# A minibinder at the surface of a START-like domain

The starting design is a 93-residue minibinder that lays its fourth helix against a bacterial START-like domain-containing protein. Every structure and binding outcome described here comes from computational prediction, not measurement.

Target sequence: MEEKIKYEMEFPIQASPSLLYQYISTPSGLSEWYADNVNSRGEFFTFIWEGSEEKAKLVSKKSDERIKFKWTDDEDTPYFFELRIQVDDITKDVSLMITDFAEDDEVDEGKMLWENMVSDLKQILGSA

Starting binder: SIEVVAKRILAAIEEEERKLGPGAPNEEERRIVYGKLHKALDAIEGSGGRASARQIRELISLASTARQLAQDPHTRVFFYFMKRALKKILRAQ

Computed backbone of the complex, before any changes:
């Protein structure tokens, strides 16, 4: 049984919560930045990178706020990943908050992967 | 299987090299990793698809290196998942 450590990240995003939510919560939106392709059926999302399928269960969601997934390989574990939209009460700045899990020696790698993918998301949102 | 994972990693390196063309960052390093992966796969195929823990750890290390050398973000994510698949196989032994 692998042992994973929780980590969190925050990315400032120049987009309305509604627009950002479309990109983090739908197969078509996620296909623009997170994976090469994304399909959903029932409670499951299938993410495709380089022709390889990685399946996750949609655990919960709240419109314009958050979506949480659990890889099917993490079934019966406490591990998940979550994308959450945070709006600063004072400045009204929008941030994408990531919660994810990785083995201790893979946390830095996981953070780098998120940074790279979110960079693509920011480019897309900046041109919209 | 280990063979399937290794073949997928090799294919992904080939595909990225084709997309990037000559002179891309880390070109020589990717070629070296590719050669090592190919040799490691050949050894596993020569023993009927069975791999020792040492051979699986070598593939994990090579997959990690391939990720570090890749330029495309989605290729890097792919190598991350291939590394995880190999770790699961190693733990099951």
């Amino acid at each position: 049984m692998e042992e994973k450590i929780k980590y969190e990240m925050e990315f400032p995003i120049q987009a309305s919560p509604s627009l950002l939510y479309q990109y983090i919560s739908t197969p078509s939106g996620l296909s623009e930045w997170y994976a090469d392709n994304v399909n959903s059926r029932g409670e499951f999302f299938t993410f495709i990178w380089e022709g390889s399928e990685e399946k996750a269960k949609l655990v919960s969601k709240k419109s314009d706020e958050r979506i949480k997934f659990k890889w099917t390989d993490d079934e019966d574990t406490p591990y998940f990943f979550e994308l959450r939209i945070q709006v600063d009460d004072i400045t009204k700045d929008v941030s994408l908050m990531i919660t994810d899990f990785a083995e201790d020696d893979e946390v830095d790698e996981g953070k780098m992967l998120w940074e790279n993918m979110v960079s693509d998301l920011k480019q897309i949102l900046g041109s919209a | 299987s280990i063979e399937v994972v290794a073949k997928r990693i090799l294919a992904a390196i080939e595909e990225e090299e084709r997309k990037l063309g000559p002179g891309a960052p880390n070109e020589e390093e990717r070629r070296i990793v590719y050669g090592k992966l190919h040799k490691a796969l050949d050894a596993i195929e020569g023993s009927g698809g069975r791999a020792s823990a040492r051979q699986i750890r070598e593939l994990i290390s090579l997959a990690s290196t391939a990720r570090q050398l890749a330029q495309d973000p989605h290729t890097r994510v792919f190598f991350y998942f291939m590394k995880r698949a190999l770790k699961k196989i190693l733990r099951a032994q």

The binder's His74, Val77, Phe78 and Phe81 gather around the target's Trp49, while its Lys83, Lys87, Lys88 and Arg91 pair with acidic target residues. Each round mutates the binder and compares the variant with the reference, the best design so far.

## The aromatic patch and its acidic border

Problem: Relative to the starting design, would phenylalanine 78 to leucine with arginine 84 to valine be expected to raise or lower binding?

Solution: Lower it, most likely. In the reference, Phe78 rests against the target's Trp49, Glu50 and Ser52, and Arg84 forms a salt bridge with the target's Asp74, though near the like charge of its Lys4. The variant has no reliable predicted placement, and this round cannot separate the two mutations.

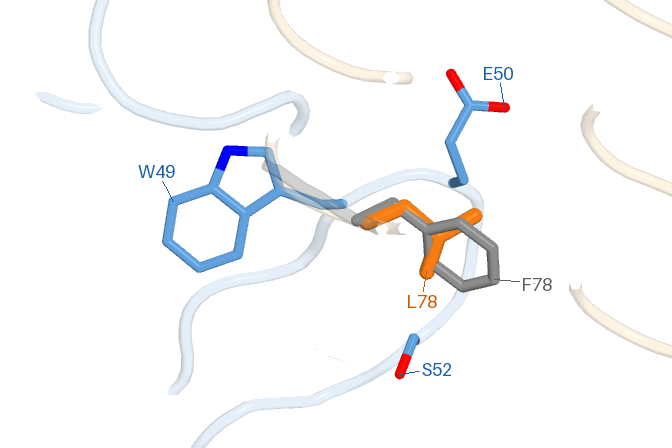
Phenylalanine 78 to leucine, overlaid on the reference pose, with the old side chain gray, the new one orange and the target's Trp49, Glu50 and Ser52 blue. Here and below, any dashes link polar atoms that lie close in one sampled model; the text follows the consensus of the predictions, so the two can differ.

Problem: If histidine 74 to leucine goes into the binder, is the complex more or less stable?

Solution: Far less stable, by prediction. His74 hydrogen-bonds to the target's Asp36 and Trp33 backbone while nestling against Tyr34, Ala35 and Trp49. The variant cannot be placed with confidence, but a leucine side chain cannot make those hydrogen bonds, which may explain the loss.

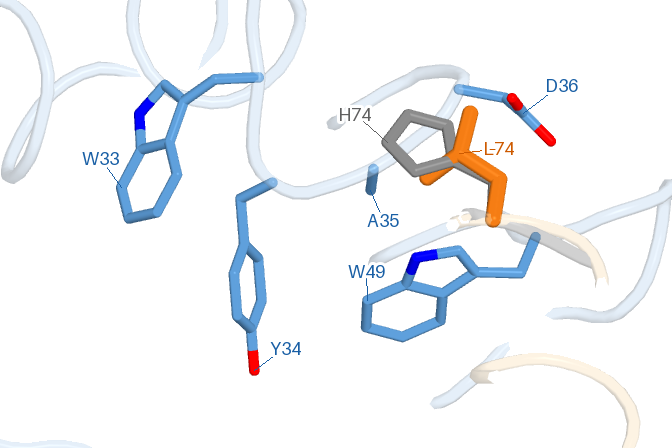
Histidine 74 to leucine, overlaid on the reference pose beside the target's Trp33, Tyr34, Ala35, Asp36 and Trp49.

Problem: Is it true that lysine 87 to tyrosine would impair recognition of the target?

Solution: True; predicted recognition is severely impaired. Lys87 forms salt bridges with the target's Glu103 and Glu106. Where tyrosine would sit is uncertain, but its neutral ring presumably cannot replace a positive charge between two carboxylates.

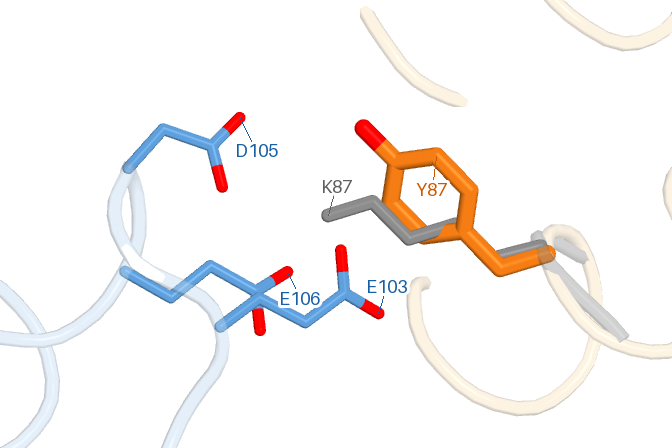
Lysine 87 to tyrosine, overlaid on the reference pose near the target's Glu103, Asp105 and Glu106.

Problem: Would the phenylalanine 81 to lysine variant be expected to bind less well than the reference?

Solution: Yes, much weaker binding is predicted. Phe81 lies against the target's Trp49, Glu54 and Trp71. Lysine could in principle pair with that glutamate, but no dependable arrangement emerges. In this design, its slender, charged side chain may be a poor substitute for nonpolar contact with the tryptophans.

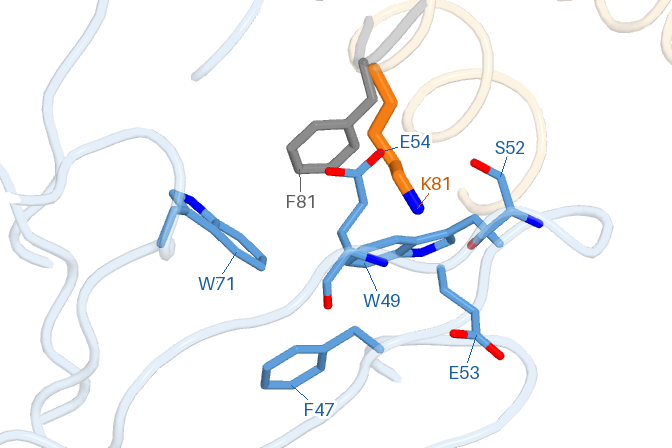
Phenylalanine 81 to lysine, overlaid on the reference pose among target residues including Trp49, Glu54 and Trp71.

Problem: Suppose arginine 67 to lysine and phenylalanine 81 to glutamine are both present. Does the binder become poorer?

Solution: Yes, far poorer in the prediction. Arg67, on the third helix, leans on the target's Glu109 and forms a salt bridge with it. Lysine keeps the charge with less reach, while glutamine puts a polar amide in place of the ring at 81. The binding geometry is unresolved, and either mutation could be responsible.

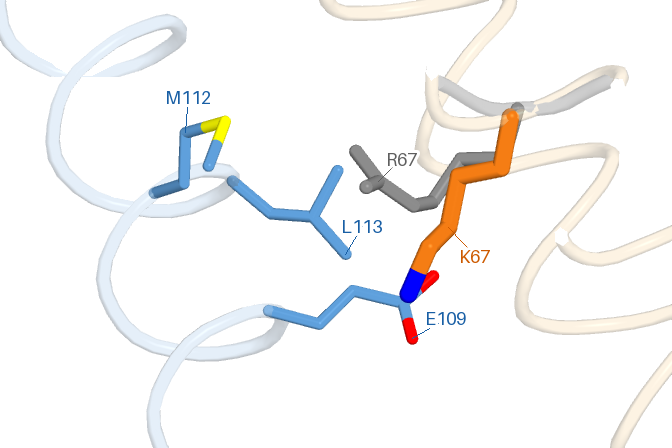
Arginine 67 to lysine, overlaid on the reference pose by the target's Glu109, Met112 and Leu113.

Problem: Would phenylalanine 78 to tryptophan with lysine 83 to histidine be expected to raise or lower binding?

Solution: Lower it sharply, most likely. Lys83 pairs with the target's Glu106 and Glu109, which a mostly neutral histidine would struggle to do. Tryptophan may also be too bulky for the place Phe78 occupies beside the target's Trp49. With paired mutations and no trustworthy pose, both explanations are tentative.

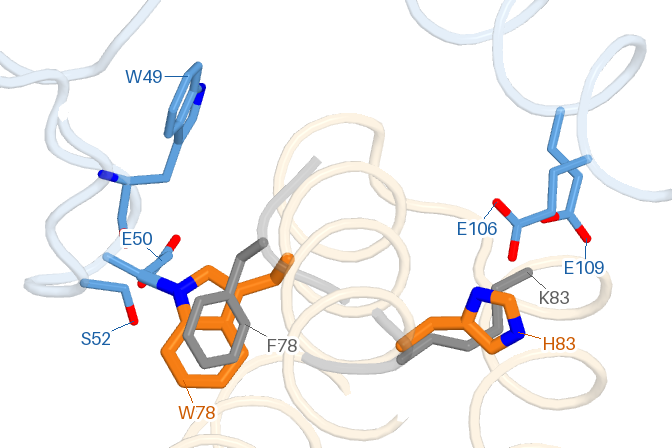
Phenylalanine 78 to tryptophan and lysine 83 to histidine, with the target's Trp49, Glu50, Ser52, Glu106 and Glu109.

Problem: With histidine 74 to valine in the binder, is the complex more or less stable?

Solution: Less stable, as modelled. The variant's placement is uncertain, but valine, like leucine, has no polar group to offer the target's Asp36 or Trp33 backbone. Hydrophobic bulk alone appears insufficient here. None of the mutations so far is carried forward.

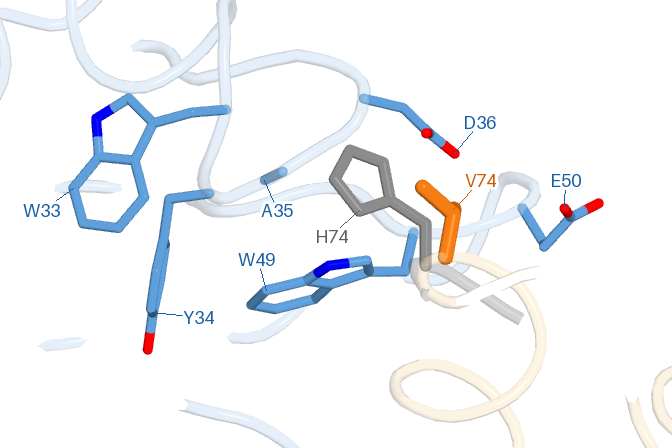
Histidine 74 to valine, with target residues including Trp33, Asp36 and Trp49.

## Around the target's Asn116, Glu50 and Glu106

Problem: Is it true that arginine 76 to glutamine would impair recognition of the target?

Solution: Not true; predicted recognition improves greatly. Arg76, on the fourth helix, only grazes Met112, Leu113 and Asn116 on a target helix, whereas Gln76 hydrogen-bonds to Asn116. A shorter, neutral amide seems to suit this uncharged patch better than a long cation with no partner. This variant becomes the reference.

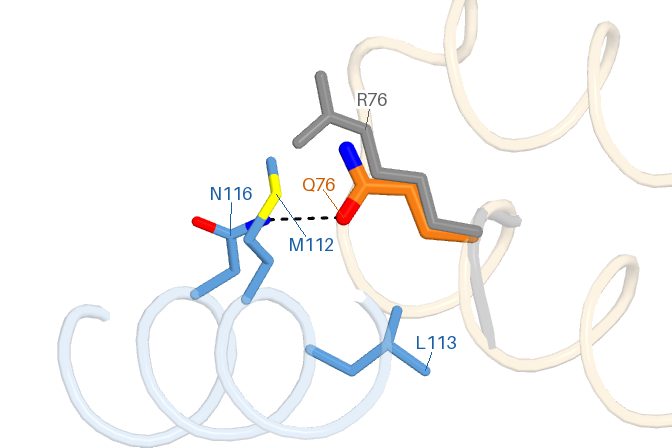
Arginine 76 to glutamine, facing the target's Met112, Leu113 and Asn116.

Problem: Would weaker binding be expected from threonine 75 to valine together with arginine 84 to glutamine?

Solution: No; better binding is predicted. Val75 trades threonine's hydrogen bond to the target's Glu50 for packing against that residue. Arg84 sits near the target's positive Lys4 and has no salt bridge in this reference, while Gln84 hydrogen-bonds to the target's Glu106.

Elsewhere, the binder's Arg8 gains packing and a hydrogen bond with the target's Ser52, and the binder's Glu16 comes near the like-charged Glu50. Relief of repulsion at 84 may help, but neither mutation can be credited alone. Both are carried forward.

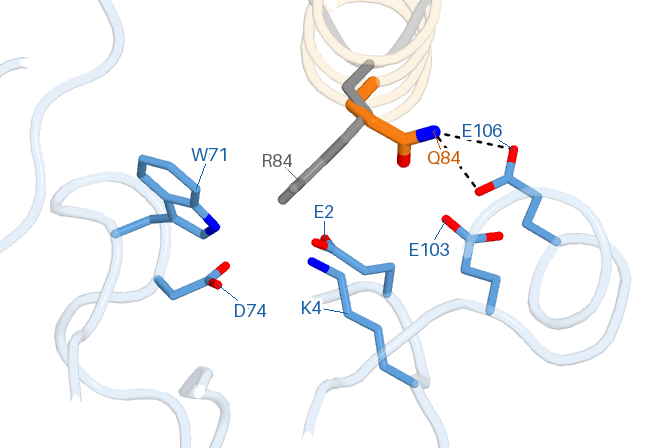
Arginine 84 to glutamine, with target residues including Lys4, Asp74 and Glu106.

## Along the target's Trp49 to Glu54

Problem: Suppose phenylalanine 81 to isoleucine is present. Does the binder become poorer?

Solution: No, it is predicted to be about as good as before. Ile81 keeps contact with the target's Trp49 and Glu54 but not Trp71. Among other shifts, the binder's Arg8 loses its hydrogen bond and its Arg91 no longer rests on the target's Glu2. A branched hydrophobic side chain apparently suffices in this background. The reference keeps Phe81.

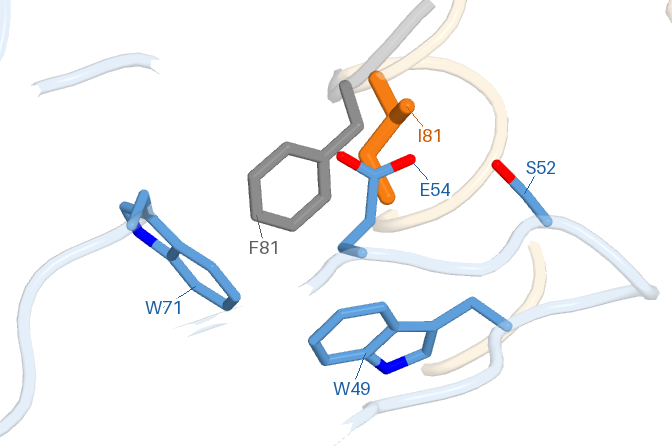
Phenylalanine 81 to isoleucine, beside the target's Trp49, Ser52, Glu54 and Trp71.

Problem: Relative to the reference, would lysine 19 to arginine with phenylalanine 81 to arginine be expected to raise or lower binding?

Solution: Neither; predicted binding stays about the same. On the first helix, Lys19 merely brushes the target's Glu50, whereas Arg19 forms a salt bridge with it. Arg81 gives up the target's Trp49 but lies against Trp71 and Glu54, pairing with the latter's charge.

The new salt bridges may offset lost packing. Both the background and the accompanying mutation differ from the round with lysine at 81, so arginine's own merit is unclear. Neither mutation is kept.

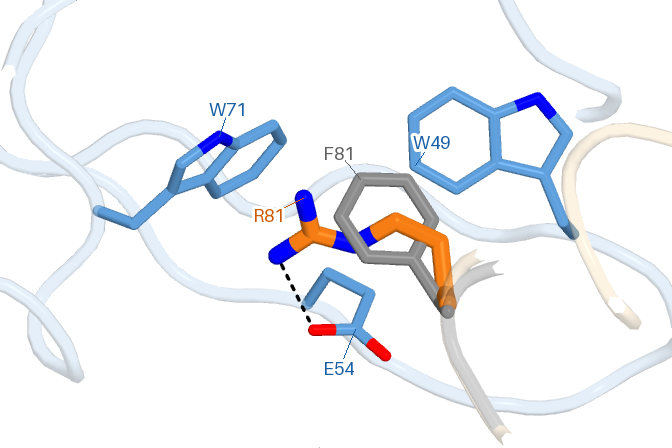
Phenylalanine 81 to arginine, with the target's Trp49, Glu54 and Trp71.

Problem: If valine 75 to isoleucine goes into the binder, is the complex more or less stable?

Solution: About equally stable, by computation. Either side chain rests on the target's Glu50, so the extra carbon seems to add little. The binder's Arg8 loses its hydrogen bond, while its Glu16 and Asp72 no longer sit near Glu50's like charge, changes that may balance. Val75 stays.

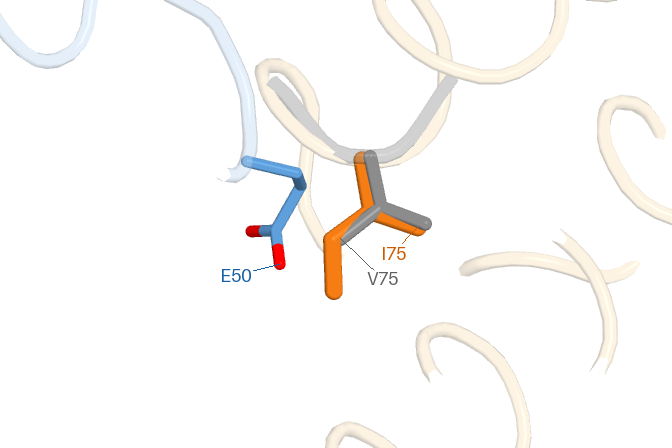
Valine 75 to isoleucine, next to the target's Glu50.

Problem: Is it true that phenylalanine 78 to leucine, on its own, would impair recognition?

Solution: True, recognition is predicted to suffer. Leu78 still touches the target's Glu50 and Ser52 but loses Trp49, and the binder's His74 loses its packing against the target's Tyr34. The phenyl ring probably supplies the reach and shape needed to meet the tryptophan. Phe78 is retained.

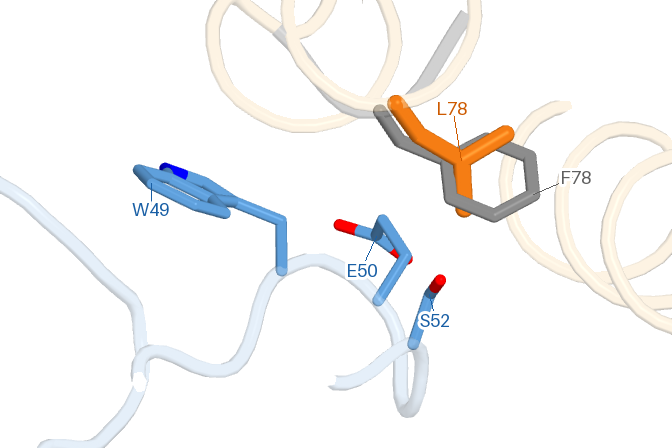
Phenylalanine 78 to leucine, with the target's Trp49, Glu50 and Ser52.

## The acidic rim, the target helix and the tryptophans

Problem: Is the arginine 91 to lysine variant expected to bind less well than the reference?

Solution: Yes, weaker binding is predicted. Near the end of the fourth helix, Lys91 preserves the salt bridges with the target's Glu2 and Glu103 but loses arginine's packing against Glu2. This suggests that the broad guanidinium group contributes shape as well as charge. Arg91 stays.

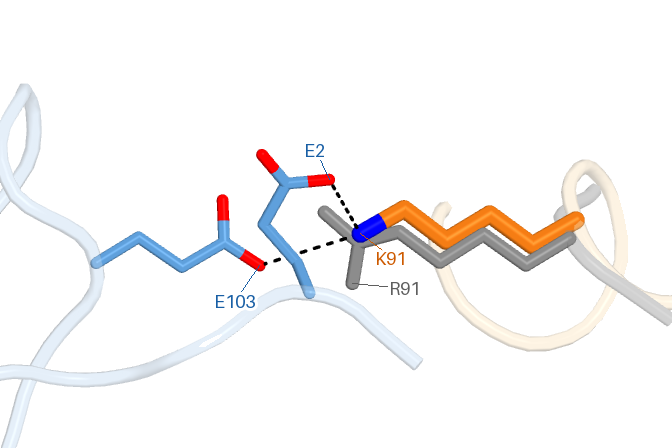
Arginine 91 to lysine, near the target's Glu2 and Glu103.

Problem: Suppose serine 64 to aspartate is present. Does the binder become poorer?

Solution: No, it is predicted to become better. Ser64, on the third helix, has no consistent contact with the target. Asp64 lies near the target's Glu109, a pairing that would ordinarily repel. The binder's Glu16 is no longer close to the target's Glu50, but that also happens in variants that do not improve, so the contacts leave the gain unexplained. Asp64 joins the reference.

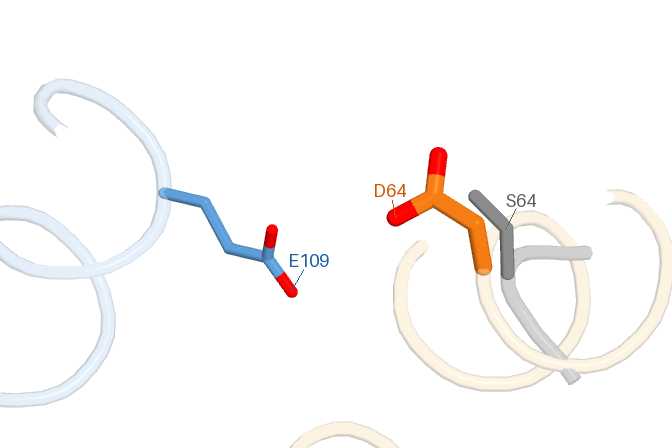
Serine 64 to aspartate, near the target's Glu109.

Problem: Would glutamine 76 to phenylalanine with phenylalanine 81 to glycine be expected to raise or lower binding?

Solution: Lower it greatly, most likely. Phenylalanine cannot make Gln76's hydrogen bond to the target's Asn116. Glycine leaves no side chain to meet the target's Trp49, Glu54 and Trp71, and may loosen the binder's helix. No convincing pose emerges, and the loss cannot be divided between the mutations. Neither is kept.

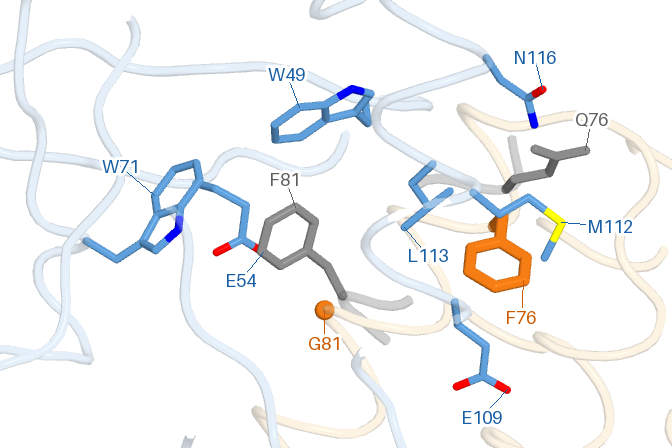
Glutamine 76 to phenylalanine and phenylalanine 81 to glycine, with target residues including Trp49, Glu54, Trp71 and Asn116.

## The whole interface

The best design overall combines serine 64 to aspartate, threonine 75 to valine, arginine 76 to glutamine and arginine 84 to glutamine. Its predicted binding is far better than the starting design's, and its interface is modelled with confidence.

Final binder: SIEVVAKRILAAIEEEERKLGPGAPNEEERRIVYGKLHKALDAIEGSGGRASARQIRELISLADTARQLAQDPHVQVFFYFMKQALKKILRAQ

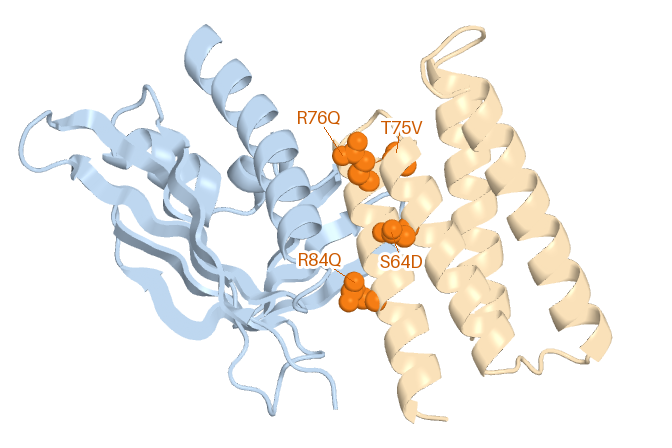
The final complex, with the target pale blue, the binder pale orange and the side chains that differ from the start as orange spheres.

The predictions favor a fourth helix with histidine at 74 for hydrogen bonds to the target's Trp33 backbone and Asp36, glutamine at 76 for its Asn116, and phenylalanine at 78 for its Trp49. Binder position 81 suits a sizeable hydrophobic residue, phenylalanine or isoleucine, and tolerates arginine when tried alongside Arg19.

Along the target's acidic rim, they favor the binder's Lys87 and Arg91, with Arg67 and Lys83 supplying further salt bridges whose worth is not tested separately. Val75 and Gln84 are favored as a pair, and Asp64 for reasons that remain unclear.

They weigh against leucine or valine at binder position 74, leucine at 78, tyrosine at 87, lysine at 91 and, at least in the starting design, lysine at 81. Although the target surface is acidic, positive charge appears most useful where it meets a carboxylate directly.